# Side-chain edits in an antibody Fv against a putative LexA repressor

A helical aspartate, met by arginine, asparagine and isoleucine from the antibody's CDR-H2, marks this site on the putative repressor LexA of *Ligilactobacillus equi*. All structures and binding effects described here are model predictions, not experimental findings.

Target sequence: MDYAEHVKSSVAKYLAKHLAESNMTINAMAKDMNAKGYLIRPTTLANYFNGATMVPGSNALMIADYCGTSVDELLGAYVE

Starting design: VH: QVQLQQPGAELVKPGASVKLSCKASGYILTSRITHWVKQRPGHGLEWIGEINALIGRINYNEKIQKKATLTADKSSSTAFMQLSSLTSEDSAVYYCARNGSNKTMEVWGAGTTVTVSS VL: DILLTQSPAILSVSPGERVSFSCRASQSIGQKLHWYQQRTNGSPRLLIKYANKLESGIPSRFSGSGSGTDFTLSINSVESEDIANYYCQQTGSITFTFGSGTKLEIK

This is the structural model for those sequences.
Amino acid sequence: MDYAEHVKSSVAKYLAKHLAESNMTINAMAKDMNAKGYLIRPTTLANYFNGATMVPGSNALMIADYCGTSVDELLGAYVE
Amino acid sequence: QVQLQQPGAELVKPGASVKLSCKASGYILTSRITHWVKQRPGHGLEWIGEINALIGRINYNEKIQKKATLTADKSSSTAFMQLSSLTSEDSAVYYCARNGSNKTMEVWGAGTTVTVSS
Amino acid sequence: DILLTQSPAILSVSPGERVSFSCRASQSIGQKLHWYQQRTNGSPRLLIKYANKLESGIPSRFSGSGSGTDFTLSINSVESEDIANYYCQQTGSITFTFGSGTKLEIK
Repeated sequence: MDYAEHVKSSVAKYLAKHLAESNMTINAMAKDMNAKGYLIRPTTLANYFNGATMVPGSNALMIADYCGTSVDELLGAYVE
Repeated sequence: QVQLQQPGAELVKPGASVKLSCKASGYILTSRITHWVKQRPGHGLEWIGEINALIGRINYNEKIQKKATLTADKSSSTAFMQLSSLTSEDSAVYYCARNGSNKTMEVWGAGTTVTVSS
Repeated sequence: DILLTQSPAILSVSPGERVSFSCRASQSIGQKLHWYQQRTNGSPRLLIKYANKLESGIPSRFSGSGSGTDFTLSINSVESEDIANYYCQQTGSITFTFGSGTKLEIK
């Protein structure tokens, strides 16, 4: 198991699902997050969406909280 | 089956406090955000606030912040709302709800009818 | 706070008719508007999320549209089980608000 690739892929997949359901682009999501006090740079969030960079634990908690989900679901513990 | 269980009714005296429960079953309480909503007779729905039991984050509707205190007990899978200094304006049905895959309130409890006796 | 204004307060229609519910936001919320049904003595039930996404298990006669400040819920052929109050709700801010509701009556 490549844990790093699994997590990057799972986060990217979760973000894609969230965006499709909420009718947002990744940049619109970053803007909405910042307006609500979930501070994240748009390029950082875009890199997670593209599967390019690993999410640090603090951003995993923040994104899970923003989306209303668990860290387990975000990081791939609930893969279908 | 995902469910939120609430007691049906609470009768309380003016000036008292009441602690309303919302027991989650069929899912892990910390995997979703729990919301509380008030509905007075003849009125619409009013959002009270939300709690993320995983990290302890709580957001209140500012208009009711002094009335309500949200807590959660992970071991009993139960969210709570305490209402203090009750008056007749607090007589209402209080719902708990949880989100689905986003922040919309997808699953609702049956509500607790709170009656503040005059 | 973002104010949601629903109109009219009461809609009265015959079975099989098309009906539309209006919700207007006091500021732009994009598509962060959701619709709920509440039958007499029942809990609210999510119908439409993010303006136009039908919730799983909701009949296809329900649909939603709109963006920005003006939103519409529609039932293309009203059935007797649709007698209820209908509320819009926004997630555009961290403080959620509901509209005042529209009651649907069947003649």

Binder residues carry the prefix H: (heavy chain) or L: (light chain), while target residues, such as that aspartate, D65, have none. Numbering is sequential along each chain. Each trial is compared with the reference, the best design so far, and an edit is carried forward only where stated.

## Trial 1: H:I55T

H:I55 in CDR-H2 rests against D65. Threonine here is predicted to destabilize the complex severely. The variant has no reliable binding pose, so its contacts are unknown, but the smaller, more polar side chain may cover the helix less well.

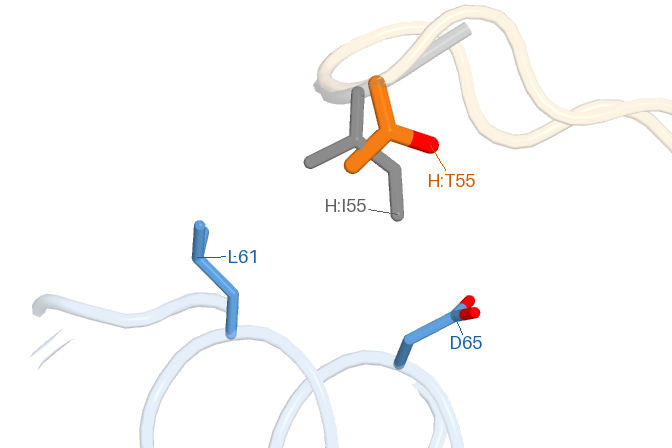
H:I55T is overlaid on the reference pose near L61 and D65, with the old side chain gray, the new one orange and target residues blue. Only one of the repeated predictions is pictured each time, with dashes for its possible hydrogen bonds; the text follows the consensus of the predictions, so the two can differ.

## Trial 2: L:N52Y

In CDR-L2, L:N52 hydrogen-bonds to N23 in a target loop. With tyrosine, the modelled interface deteriorates. The new residue still bonds to N23 and also lies against it, so the contacts do not explain the decline.

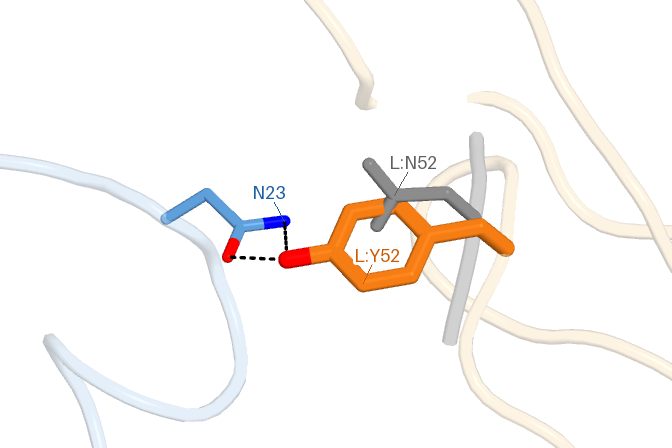
L:N52Y is shown beside N23.

## Trial 3: L:K53D

The neighbouring L:K53 also hydrogen-bonds to N23, and aspartate reverses its charge. This variant is expected to be a much weaker binder. It cannot be placed on the target with confidence. Aspartate lacks lysine's reach and donor group, and nearby E21 may repel it.

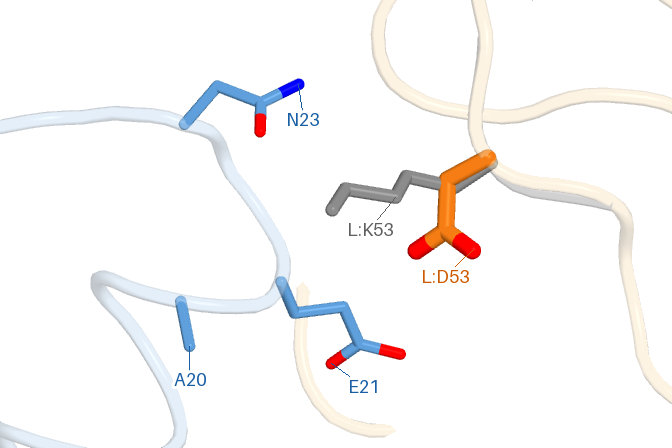
L:K53D is overlaid on the reference pose near A20, E21 and N23.

## Trial 4: H:N102K

Lysine replaces H:N102, a CDR-H3 residue that hydrogen-bonds to E21. The modelled interface deteriorates sharply. The lysine presses against H18 and E21 and forms a salt bridge with the latter, but H:S101 loses its hydrogen bond to E21 and L:K49 its packing there. A long side chain probably crowds the glutamate's other partners, outweighing the favorable charge.

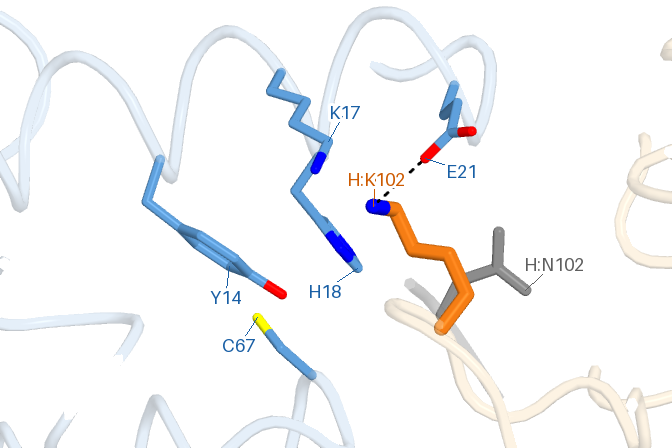
H:N102K is shown with Y14, K17, H18, E21 and C67.

## Trial 5: L:G92D

L:G92 in CDR-L3 only grazes D32 and K36. Aspartate leaves predicted stability about the same. Its charge sits close to the similarly charged D32, while L:K32 stops packing against D32 and approaches the positive K36. The bond from L:N52 to N23 also disappears. These changes look unfavorable and do not explain the neutral result.

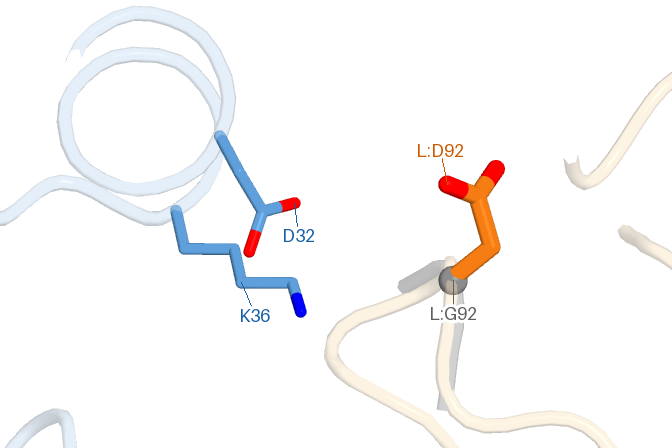
L:G92D is shown near D32 and K36.

## Trial 6: H:N102W

H:N102, with its hydrogen bond to E21, now becomes tryptophan. The edit is predicted to destabilize the complex greatly. The ring lies against H18 and E21, while H:S101 loses its bond to E21 and L:K49 loses both its packing and its salt bridge there. As with lysine, added bulk appears to disrupt the surrounding polar network.

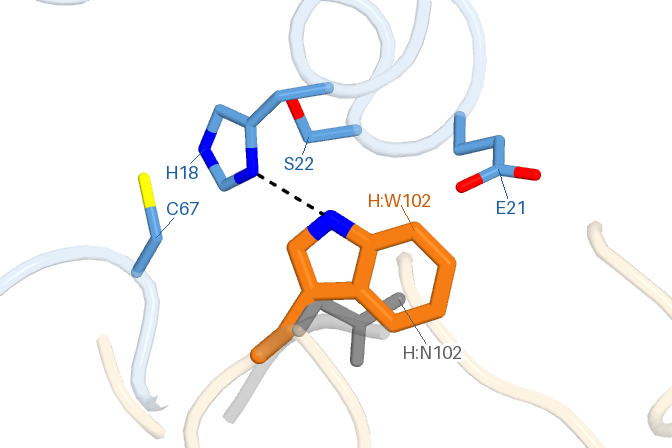
H:N102W is shown with H18, E21, S22 and C67.

## Trial 7: H:S101G

H:S101 in CDR-H3 hydrogen-bonds to E21 through its side chain and to Y14 through its backbone. The glycine variant is expected to bind about as well as the reference. The Y14 bond survives, and H:N102 gains a backbone-to-backbone bond with C67. This may offset the loss of the serine hydroxyl and of the bond between L:N52 and N23.

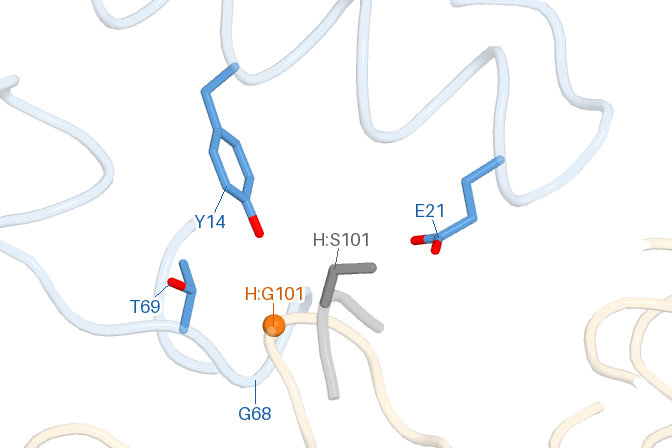
H:S101G is shown with Y14, E21, G68 and T69.

## Trial 8: H:N102G

Glycine removes the side chain through which H:N102 bonds to E21. The modelled interface improves, and this variant becomes the reference. Glycine only brushes H18 and C67, and the bonds from the H:S101 backbone to Y14 and from L:N52 to N23 are lost. Added contacts therefore cannot explain the gain. Together with lysine and tryptophan, the result suggests a cramped position where small size or backbone freedom matters most.

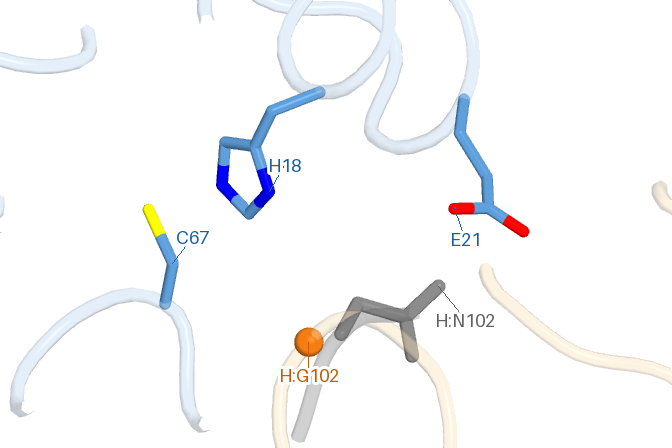
H:N102G is shown beside H18, E21 and C67.

## Trial 9: H:S101N

In the new reference, H:S101 still hydrogen-bonds to E21. Asparagine makes no appreciable difference to predicted stability. It makes only glancing contact with E21 and nearby residues, and H:R57 loses a hydrogen bond to Y38. As the glycine edit here also suggests, the serine's bond seems dispensable.

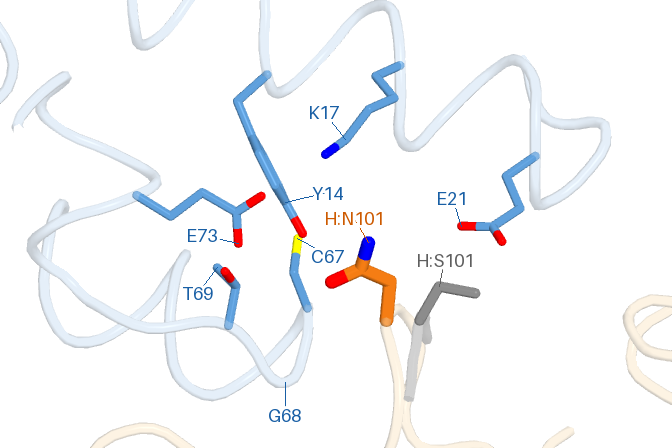
H:S101N is shown among Y14, K17, E21, C67, G68, T69 and E73.

## Trial 10: H:K103R

H:K103 in CDR-H3 now hydrogen-bonds to Y38 and leans on Y66. With arginine, the modelled interface is essentially unchanged. The Y38 bond persists without the Y66 packing, which suggests that this packing contributes little.

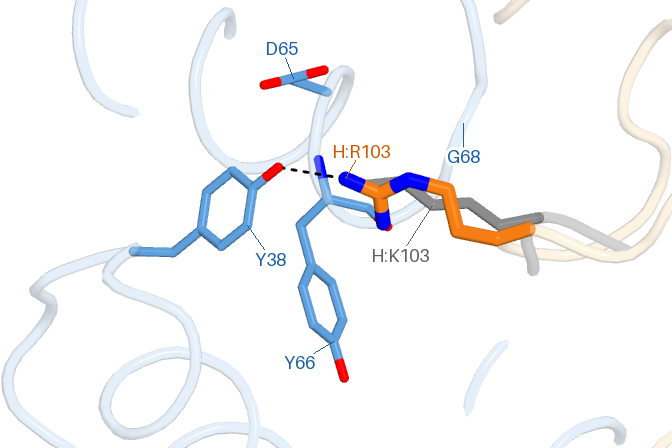
H:K103R is shown with Y38, D65, Y66 and G68.

## Trial 11: L:I94D

Aspartate replaces L:I94, which sits against K36 from CDR-L3. Expected binding stays about level. Despite its complementary charge, the aspartate scarcely reaches K36 and forms no salt bridge. The original nonpolar contact is probably of minor importance.

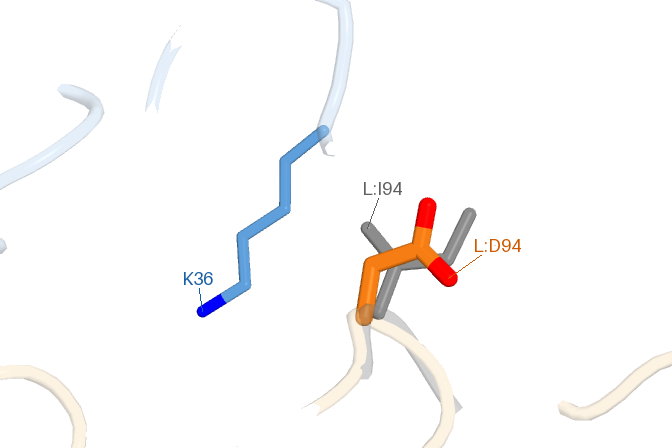
L:I94D is shown next to K36.

## Trial 12: H:R57I

H:R57 in CDR-H2 lies against D65, forms a salt bridge with it and hydrogen-bonds to Y38. Isoleucine is expected to make a far weaker binder. No dependable pose emerges. Losing the charge pair and reach to D65 is the likely cause, since the Y38 bond disappears in trial 9 without evident cost.

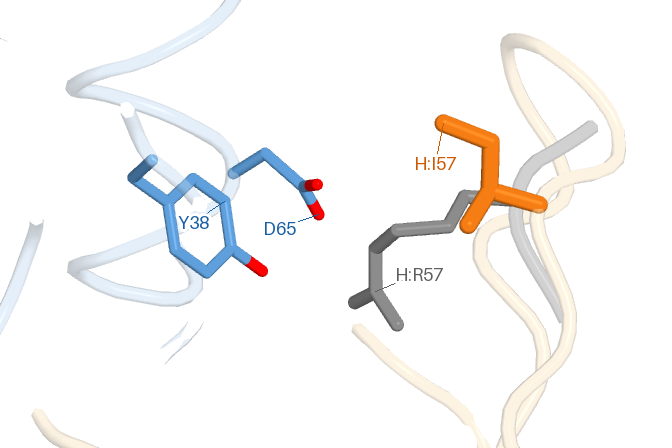
H:R57I is overlaid on the reference pose near Y38 and D65.

## Trial 13: H:K103N

H:K103, in contact with Y38 and Y66, becomes a shorter, neutral asparagine. The complex is predicted to be about equally stable. Only a faint contact with Y66 remains, so neither the charge nor the Y38 bond appears necessary here.

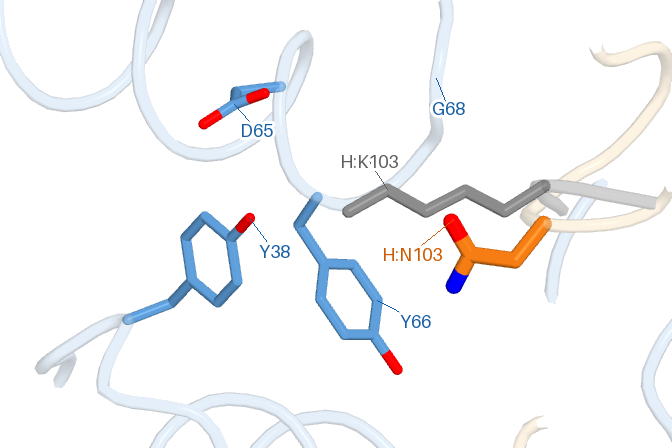
H:K103N is shown with Y38, D65, Y66 and G68.

## Trial 14: H:R32Y

In CDR-H1, H:R32 forms a salt bridge with E73. With tyrosine, the modelled interface neither improves nor deteriorates appreciably. The ring finds no consistent target contact, and H:R57 loses its bond to Y38. The E73 bridge may be worth little because water competes well for such charges.

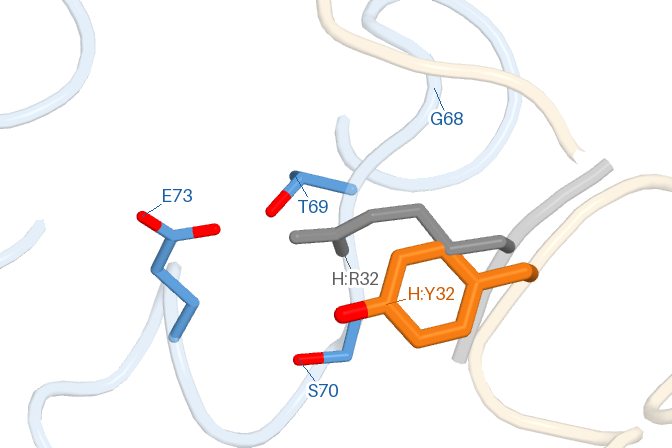
H:R32Y is shown near G68, T69, S70 and E73.

## Trial 15: L:K32Q

L:K32 in CDR-L1 rests against the target's D32 and forms a salt bridge with it. Glutamine is predicted to stabilize the complex, and the edit joins H:N102G in the reference. It packs against M24 and hydrogen-bonds to D32 and K36. Elsewhere, L:N52 regains its bond to N23 and H:R57 loses its bond to Y38. An amide both donates and accepts hydrogen bonds, so it probably suits this mixed-charge patch better than lysine, which K36 would repel.

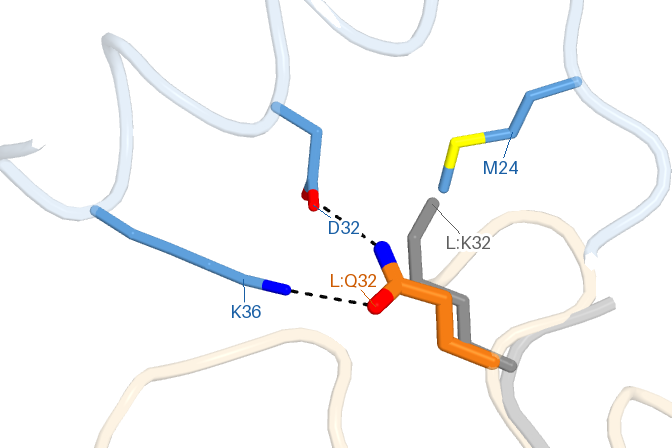
L:K32Q is shown with M24, D32 and K36.

## Trial 16: H:K103Q

In this reference, H:K103 only skims Y38, D65, Y66 and G68. The glutamine variant is expected to be a comparable binder. It hydrogen-bonds to K36, and H:R57 recovers its bond to Y38. Neither bond brings a clear benefit, consistent with a tolerant position.

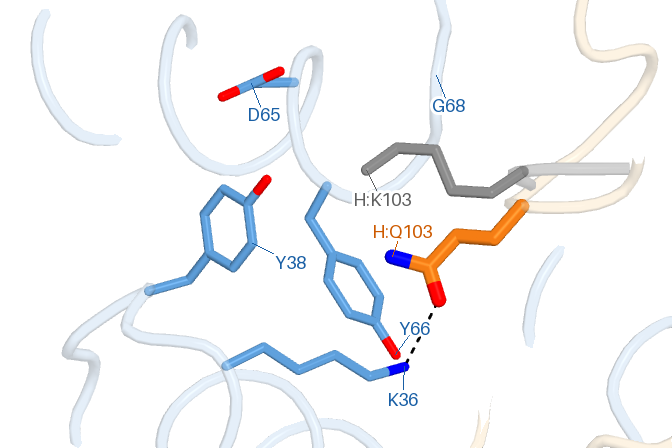
H:K103Q is shown with K36, Y38, D65, Y66 and G68.

## The final design

The best design carries H:N102G and L:K32Q. Its interface is modelled with confidence, and it is expected to be a much stronger binder than the starting design.

Final sequence: VH: QVQLQQPGAELVKPGASVKLSCKASGYILTSRITHWVKQRPGHGLEWIGEINALIGRINYNEKIQKKATLTADKSSSTAFMQLSSLTSEDSAVYYCARNGSGKTMEVWGAGTTVTVSS VL: DILLTQSPAILSVSPGERVSFSCRASQSIGQQLHWYQQRTNGSPRLLIKYANKLESGIPSRFSGSGSGTDFTLSINSVESEDIANYYCQQTGSITFTFGSGTKLEIK

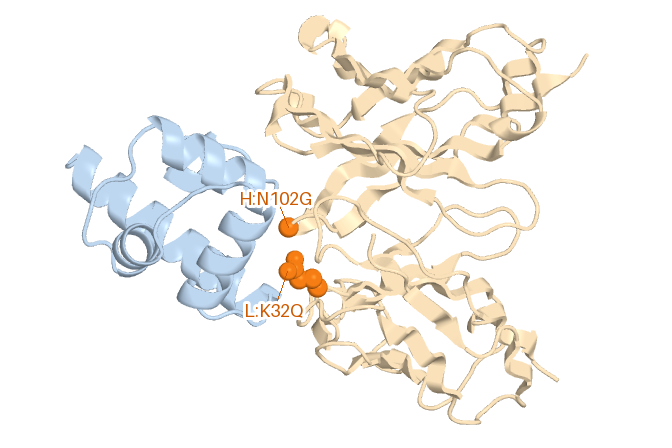
The final complex is shown with the target pale blue, the binder pale orange, and H:N102G and L:K32Q marked by orange spheres.

## What this target wants from a binder

Around D65, the predictions favor a long, positive side chain at H:R57 and nonpolar bulk at H:I55. Near A20 and N23, they favor lysine over an acid at L:K53, and a compact amide over an aromatic ring at L:N52. The patch of M24, D32 and K36 is better served by the neutral L:Q32 than by lysine.

Beside H18 and E21, the preferred residue is the minimal H:G102, which bonds backbone to backbone with C67 in the final model and leaves L:K49 paired with E21. Further contacts, untested by edits, link H:S31 to S70, H:I33 and H:N99 to G68, L:Q31 and L:Y50 to N23, and L:T91 to K36.

H:R32, H:S101, H:K103, L:G92 and L:I94 tolerate the replacements tried, without predicted gain. The predictions argue most strongly against bulk in place of H:G102, an acid in place of L:K53, and shorter side chains at H:I55 or H:R57. An added salt bridge or hydrogen bond alone is a poor guide to a better modelled interface.